The surface covered by this nanobody lay across several strands of a PKD domain-containing protein and their adjoining loops. It was a mixed patch, with aromatic and aliphatic side chains set among acidic and small polar ones. Every structure described here was predicted, and every statement about binding was inferred from those predictions rather than measured.

Target sequence: MIGASKTQSVNSGLVTPIYTVSISPGFIEVFSDNGSSTSPFANSSVNNGVGPYEYLWTITGSDISIVTSTDSRTRFSASGFNSIYSEVATLTVTDKGNGDAQTSKNITVSFDFESGA

Starting nanobody sequence: QVQLQESGGGSVQAGGSLTLSCAASGYTFSSYYMGWFRQAPGKENEGVAAIRRDGSFTTYADSVKGRFTISRDNAKDTVYLRMNSLKPEDTAIYYCASIERGGSFGDNIAYWGQGTQVTVSS

In silico complex, binder last:
Amino acid sequence: MIGASKTQSVNSGLVTPIYTVSISPGFIEVFSDNGSSTSPFANSSVNNGVGPYEYLWTITGSDISIVTSTDSRTRFSASGFNSIYSEVATLTVTDKGNGDAQTSKNITVSFDFESGA
Amino acid sequence: QVQLQESGGGSVQAGGSLTLSCAASGYTFSSYYMGWFRQAPGKENEGVAAIRRDGSFTTYADSVKGRFTISRDNAKDTVYLRMNSLKPEDTAIYYCASIERGGSFGDNIAYWGQGTQVTVSS
């Protein structure tokens, strides 16, 4: 019912998405010499969606950069000297074939920069 | 000869607890980041938790945050995973791993353990 869908988007609070999103791996932890480093990929997976999908990665801090913020997967990068950065990245997936329904998932991303022995 | 040997796995009802241990030998344990990974049937290996060489920093997968605690005892060359509030979804073979400088979880792993089975019944 088209009117029911409009009522849900206008009158009711949150709409619970019916598809699921996951990120692999469960977290990213990079152990690096001082300087610059780039992480492995964080990969997304979508179950029970219609598609096509749009992707947006965001991150809580300013010490870790997102390399490809609109792709289904991204690497992260950082530079440091004897320092640890730990930030939360959020992937938001929009299901364009399902009324632009959105689902978000978080992943912790950490870089630990140390001098070599 | 480097060895990582997990122990403490077993079967438990949902809501239960287990503590895994991983005893290391044949290398300088305190020089390595340690982590726990798991692999459920038909799924890819996933990182669960990681702990810095000196124990001062820990990272967890969102799926276990608040339920699992990683710790290490560098005097005993052992890393632990305390697992509380276990769910059927936690059923997997659990592996410990050592990570070198220049590596990351899922990339450039120096040593892997042999694995211990954890089964959580509903």

Residues are numbered sequentially along each chain, not by an antibody scheme, and mutated positions always belong to the binder. Each variant was made from, and compared with, the current lead, initially the starting design.

## Variant 1: positions 33, 101 and 105

The mutations were Y to R at position 33, R to M at position 101 and F to Y at position 105. In CDR1, Y33 had hydrogen-bonded to target E29 and D112 and rested against F31. In CDR3, R101 had formed salt bridges with target D33 and E114, while F105 lay against F27 and E29. The variant was predicted to bind far worse. It could not be placed reliably on the target, and no single mutation could be blamed.

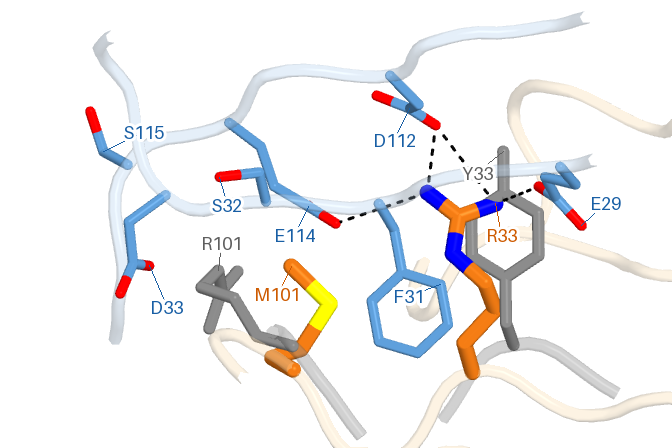
R to M at position 101 and Y to R at position 33, with old side chains in gray, new ones in orange and target residues, including E29, F31, D112 and E114, in blue. Dashes in these pictures mark polar contacts in a single prediction; the text goes by what most predictions agree on, which may be fewer bonds.

## Variant 2: position 104

S to L at position 104 replaced a small CDR3 residue touching target V30 and P40. The mutation was predicted to be highly damaging. Leucine reached the same neighbors, but binder R101 lost its salt bridge to target E114, suggesting that the extra bulk displaced the loop.

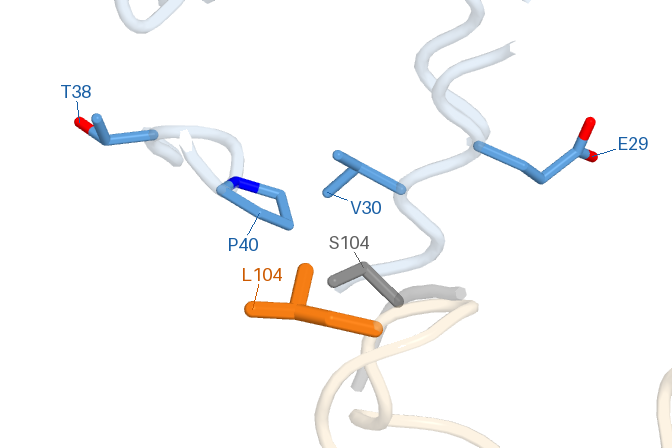
S to L at position 104, with target E29, V30, T38 and P40.

## Variant 3: position 33

Y to T at position 33 removed the ring that contacted target E29, F31 and D112. This variant scored far below the current lead and had no dependable binding pose. Threonine retains a hydroxyl, but was probably too short to cover F31 and reach the carboxylates.

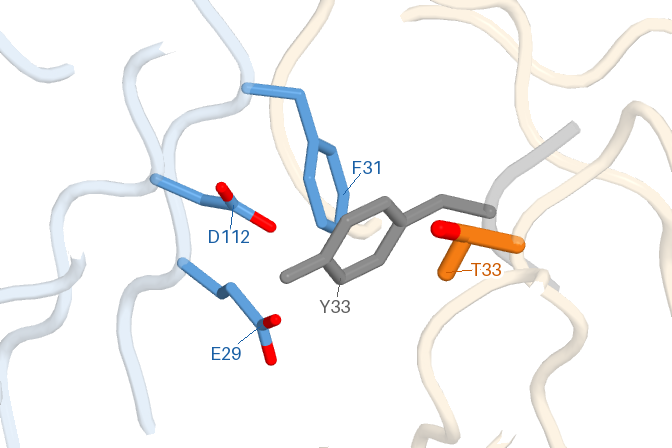
Y to T at position 33, with target E29, F31 and D112.

## Variant 4: positions 33 and 57

Y to D at position 33 was paired with F to Y at position 57. Y33 had engaged target E29, F31 and D112, and F57, in CDR2, had covered E29, I84, S86 and S110. The pair was predicted to destabilize the complex severely. No convincing pose emerged. Aspartate may have been repelled by the acidic target residues, although the mutations were not separated.

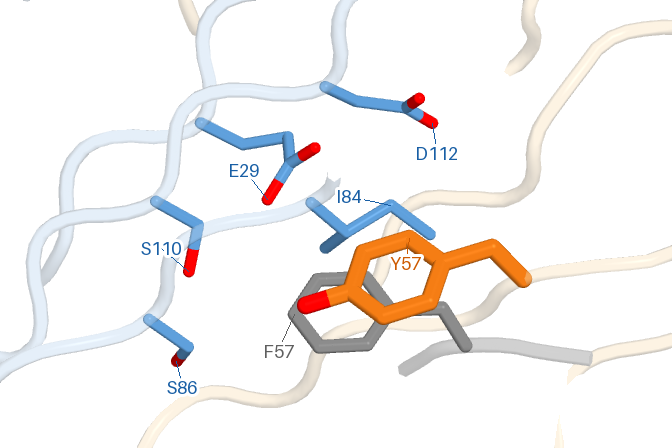
F to Y at position 57, with target E29, I84, S86, S110 and D112.

## Variant 5: positions 99, 102 and 104

CDR3 received I to L at position 99, G to Y at position 102 and S to T at position 104. I99 had grazed target F31, G102 had shared a backbone hydrogen bond with it, and S104 had touched V30 and P40. The variant outperformed the starting design in silico and became the current lead.

L99 settled against target F31, as did binder F105 and N108. Y102 spread over target F31 to D33 and hydrogen-bonded to the backbone of E114 and G116, while T104 retained P40. Closer packing around F31 may have helped, but the credit belonged to the set.

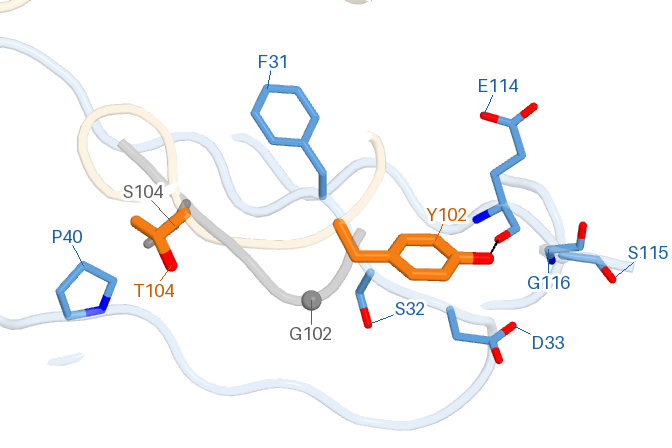
G to Y at position 102 and S to T at position 104, with target residues including F31, D33, P40, E114 and G116.

## Variant 6: positions 101, 102 and 108

The mutations were R to Y at position 101, Y to E at position 102 and N to H at position 108. R101 had paired with target E114, Y102 had covered F31 to D33 and G116, and N108 had touched F31. Predicted binding was much worse. Y101 and E102 only skimmed the target, and H108 made no lasting contact. Exchanging a positive charge for a negative one on this loop probably suited the acidic surface poorly.

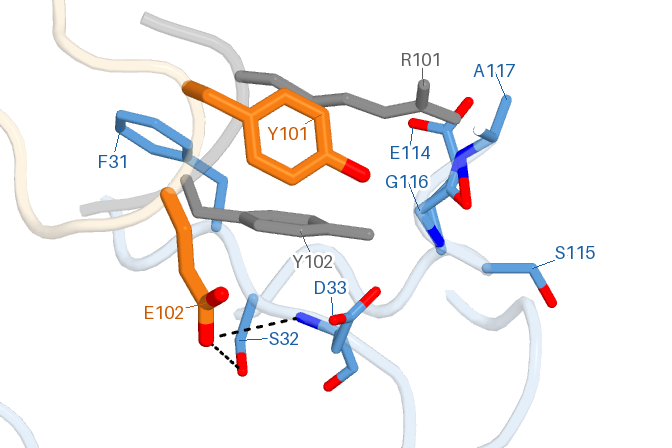
Y to E at position 102 and R to Y at position 101, with target residues including F31, S32, D33 and E114.

## Variant 7: position 53

R to Y at position 53 replaced a CDR2 arginine that formed a salt bridge with target E114. The mutation was predicted to be advantageous and was carried forward into the current lead. Y53 hydrogen-bonded to E114 and lay against its side chain. Since binder R101 already paired with that glutamate, a neutral donor may have fitted better than another positive charge.

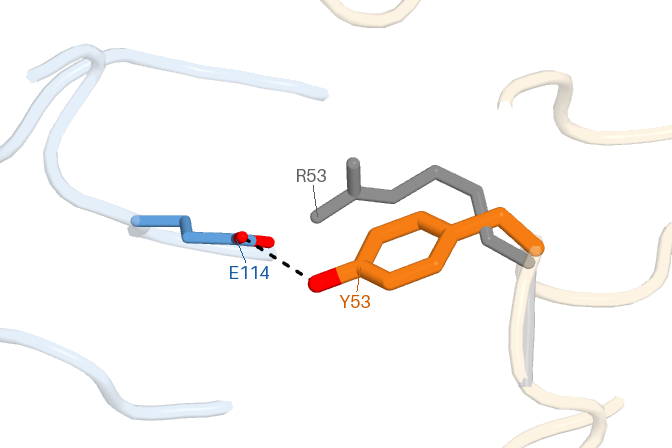
R to Y at position 53, with target E114.

## Variant 8: positions 57 and 101

F to M at position 57 accompanied R to Y at position 101. F57 had covered target I84, S86 and S110, and R101 had paired with E114. The variant underperformed badly in silico, and its position on the target was uncertain. Loss of the flat ring, the charge or both may have been responsible.

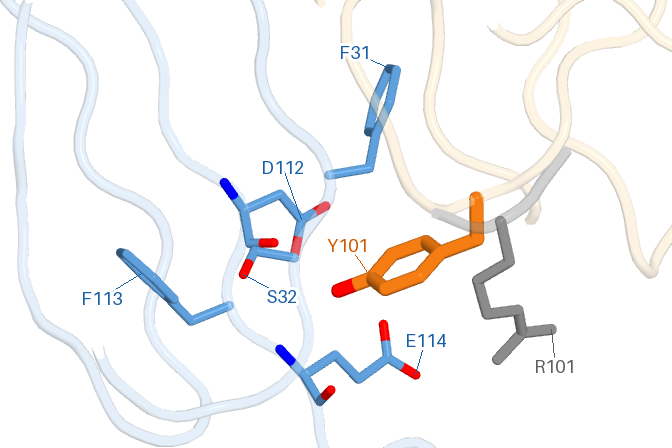
R to Y at position 101, with the variant laid onto the earlier design's pose beside target residues including F31, D112 and E114.

## Variant 9: positions 102 and 104

Y to G at position 102 and T to S at position 104 restored the starting residues. Y102 had contacted target S32, D33 and the backbone from E114 to G116, and T104 had touched P40. The variant was predicted to bind better and became the current lead, retaining L99 and Y53.

G102 merely brushed target F31, S104 regained V30, and binder R101 rested against E114. The contacts did not readily explain the gain, given how many tyrosine had supplied, though smaller residues may have relieved strain in the loop.

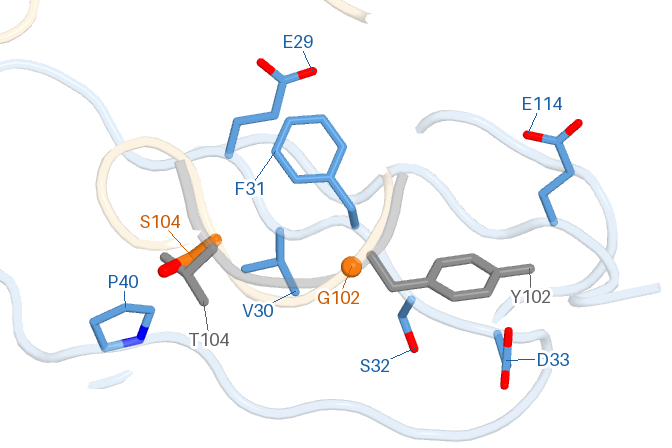
Y to G at position 102 and T to S at position 104, with target residues including V30, F31, P40 and E114.

## Variant 10: positions 53 and 108

Y to R at position 53 was combined with N to F at position 108. Y53 had hydrogen-bonded to target E114, and N108 had touched F31. The result scored far below the current lead. R53 recovered its salt bridge and contacted F31, but F108 found no stable partner. This agreed with the earlier preference for tyrosine at position 53, though either mutation could have contributed.

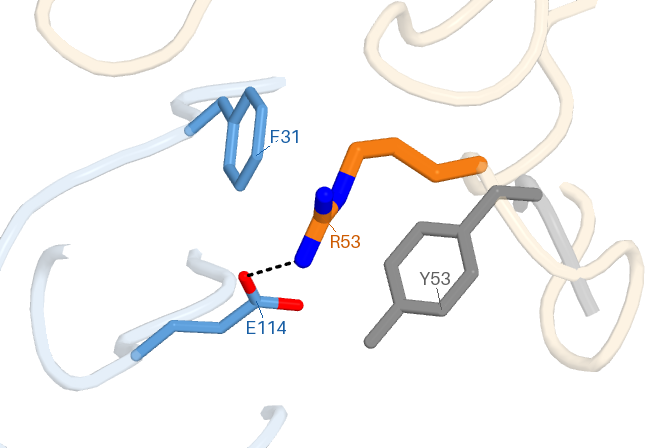
Y to R at position 53, with target F31 and E114.

## Variant 11: position 57

F to N at position 57 removed the ring lying over target I84, S86 and S110. The mutation was predicted to destabilize the complex. Asparagine retained only I84, and was presumably too small and polar to cover the same stretch of strands.

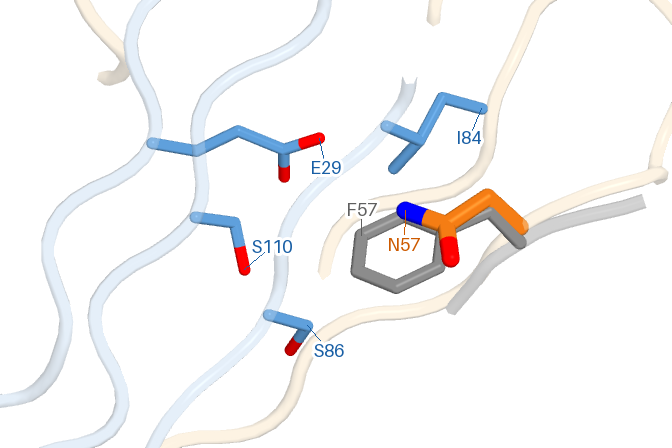
F to N at position 57, with target E29, I84, S86 and S110.

## Variant 12: positions 57, 101 and 103

The mutations were F to S at position 57, R to K at position 101 and G to S at position 103. F57 had covered target I84, S86 and S110, R101 had bonded to E114 and the S32 backbone, and G103 had shared a backbone hydrogen bond with F31. Together they were predicted to be very damaging. S103 kept its bond and K101 paired with target D33 instead, but S57 made no persistent contact. The uncovered patch was a plausible, though unisolated, cause.

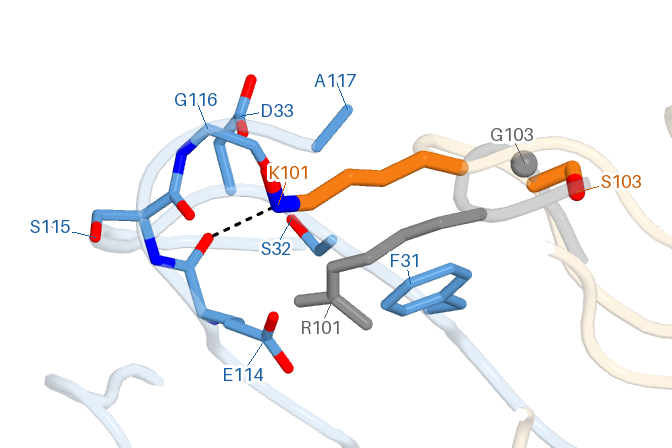
R to K at position 101 and G to S at position 103, with target residues including F31, S32, D33 and E114.

## Variant 13: positions 33 and 108

Y to I at position 33 came with N to G at position 108. Both original residues had touched target F31, and Y33 had also hydrogen-bonded to D112. In silico, the variant underperformed by a wide margin. Isoleucine still met F31 but could not bond to D112, and G108 fell out of steady contact. Either loss may have mattered.

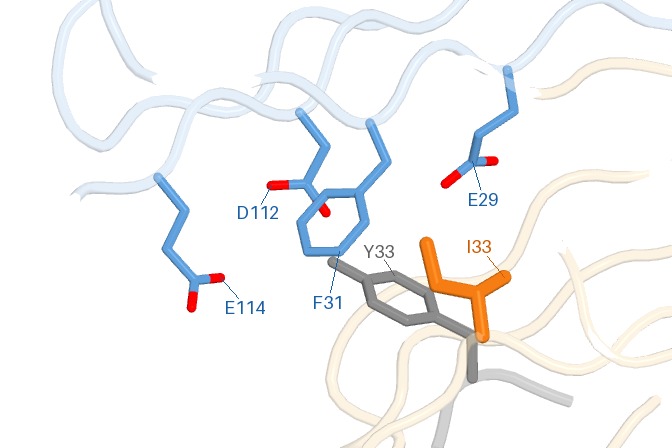
Y to I at position 33, with target E29, F31, D112 and E114.

## Variant 14: position 103

G to A at position 103 added a methyl group where the binder's backbone hydrogen-bonded to that of target F31. The variant was predicted to bind far worse. The bond disappeared, A103 only grazed target E29 to F31, and binder N108 lost F31. Glycine probably permitted a close approach or backbone conformation that side chains disfavored, although serine had kept the bond in variant 12.

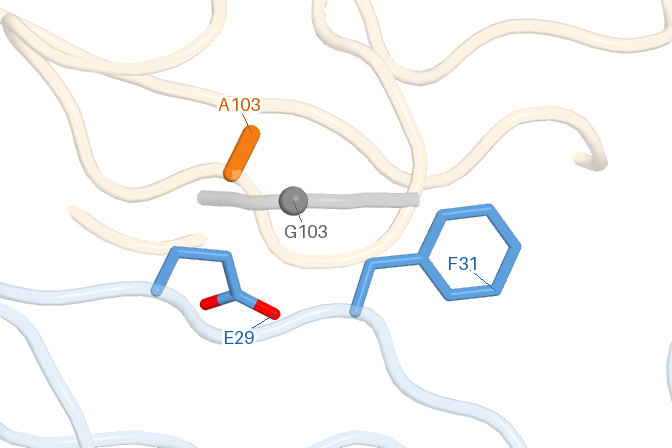
G to A at position 103, with target E29 and F31.

## Variant 15: positions 50 and 52

CDR2 received A to Y at position 50 and R to H at position 52. A50 had touched target F27, while R52 had lain against I84 and formed salt bridges with D112 and E114. This variant scored below the current lead. Y50 reached target F27, E29 and F31, but H52 made only glancing contacts, and binder Y33 and Y53 lost their hydrogen bonds. The added packing apparently did not compensate for the disrupted polar network.

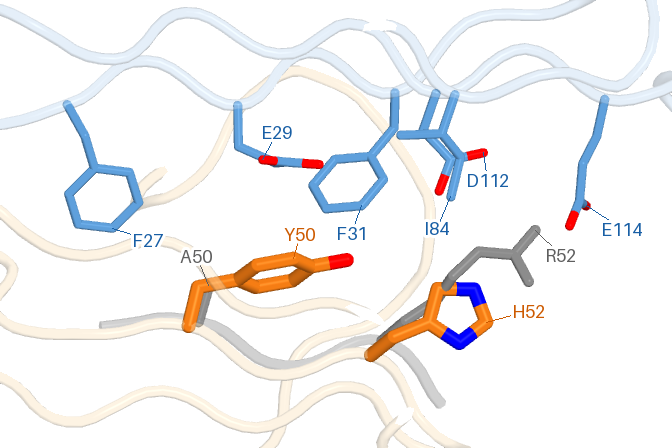
A to Y at position 50 and R to H at position 52, with target F27, E29, F31, I84, D112 and E114.

## Variant 16: positions 52, 53 and 103

The mutations were R to Q at position 52, Y to F at position 53 and G to A at position 103. R52 had paired with target D112 and E114, Y53 had bonded to E114, and G103 to the F31 backbone. Severe destabilization was predicted, with no trustworthy pose. Alanine alone had already scored far lower, so the cost of removing the charge and hydroxyl remained unknown.

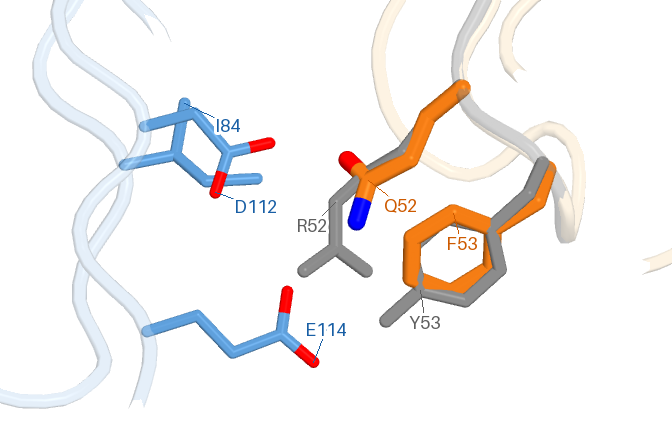
R to Q at position 52 and Y to F at position 53, with the variant laid onto the earlier design's pose beside target I84, D112 and E114.

## Variant 17: positions 102 and 103

G to W at position 102 and G to F at position 103 altered the glycines that respectively brushed target F31 and bonded to its backbone. The variant scored far lower and could not be positioned with confidence. Because position 102 had previously accommodated tyrosine, crowding at position 103 seemed the likelier explanation.

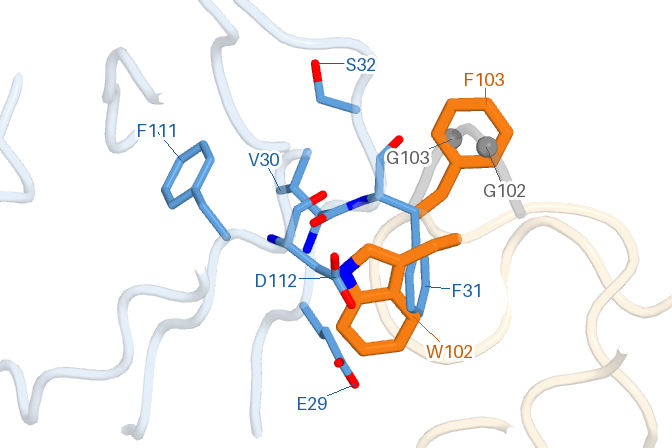
G to W at position 102 and G to F at position 103, with the variant laid onto the earlier design's pose beside target residues including E29, V30 and F31.

## Variant 18: position 108

N to D at position 108 introduced a charge, with little change in shape, at a residue touching target F31. The mutation was predicted to be damaging. D108 did not hold that contact, and binder D62 lost target N106. Histidine, phenylalanine and glycine had also lost F31, suggesting that both the size and neutral amide of asparagine suited this site.

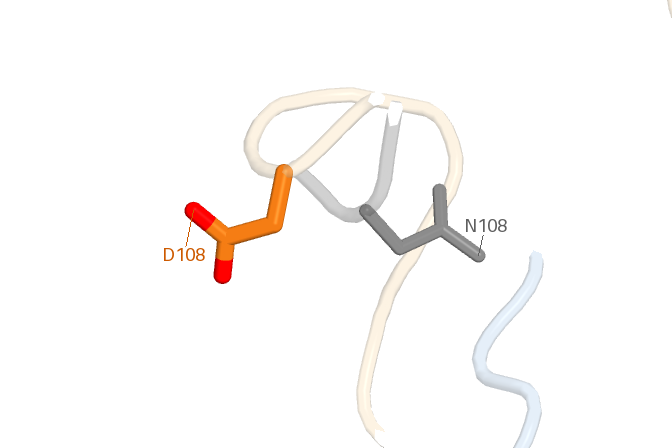
N to D at position 108, with the old binder laid onto the new pose and no target residue close enough to be drawn.

## Variant 19: positions 33, 57 and 103

Y to A at position 33 was combined with F to Y at position 57 and G to S at position 103. Y33 had engaged target F31 and D112, F57 had covered I84, S86 and S110, and G103 had bonded to the F31 backbone. The variant was predicted to bind much worse and yielded no reliable pose. Truncating Y33 may have sufficed, judging from variant 3, but the effects were inseparable.

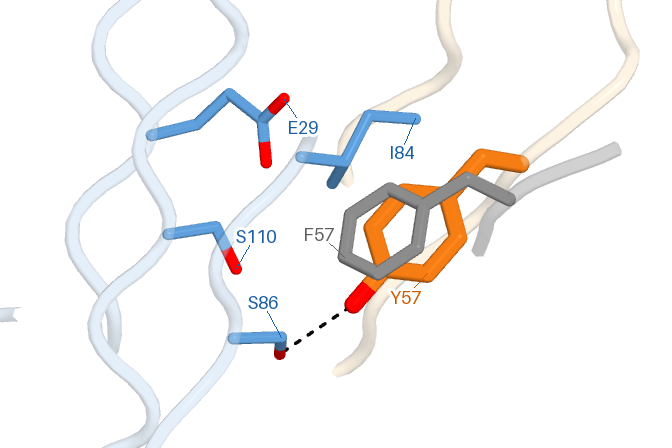
F to Y at position 57, with target E29, I84, S86 and S110.

## What the predictions favored

The best design was variant 9, which had a confidently modelled interface and was predicted to bind far better than the starting nanobody. It differed only by R to Y at position 53 and I to L at position 99. The leucine was never tested alone and was not among the final interface contacts.

Final nanobody sequence: QVQLQESGGGSVQAGGSLTLSCAASGYTFSSYYMGWFRQAPGKENEGVAAIRYDGSFTTYADSVKGRFTISRDNAKDTVYLRMNSLKPEDTAIYYCASLERGGSFGDNIAYWGQGTQVTVSS

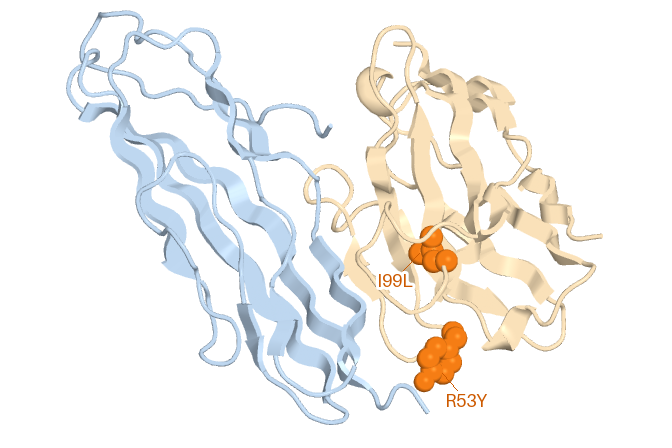
The final complex, with the target in pale blue, the binder in pale orange and side chains that differ from the start as orange spheres.

Along the target strand from E29 to S32, the predictions favored a close-lying CDR3, with G103 and F105 pairing backbone to backbone, a small residue at position 104 beside target V30 and P40, and asparagine at position 108 against F31. Binder Y33 supplied both a ring for target F31 and a hydroxyl for D112.

At target D112 and E114, the preferred arrangement combined arginines at binder positions 52 and 101 with a neutral tyrosine at position 53, although the arginines were only ever replaced alongside other mutations. Binder F57 provided a broad nonpolar cover for target I84, S86 and S110. Binder A50, T59 and F105 surrounded target F27, and framework residues A61, D62 and K65 added untested contacts at the edge.

The predictions argued against replacing Y33 or F57 with smaller side chains, adding a side chain at position 103, placing a bulky one at position 104, or introducing acidic residues near this already acidic surface. They rewarded a close fit more consistently than additional contacts.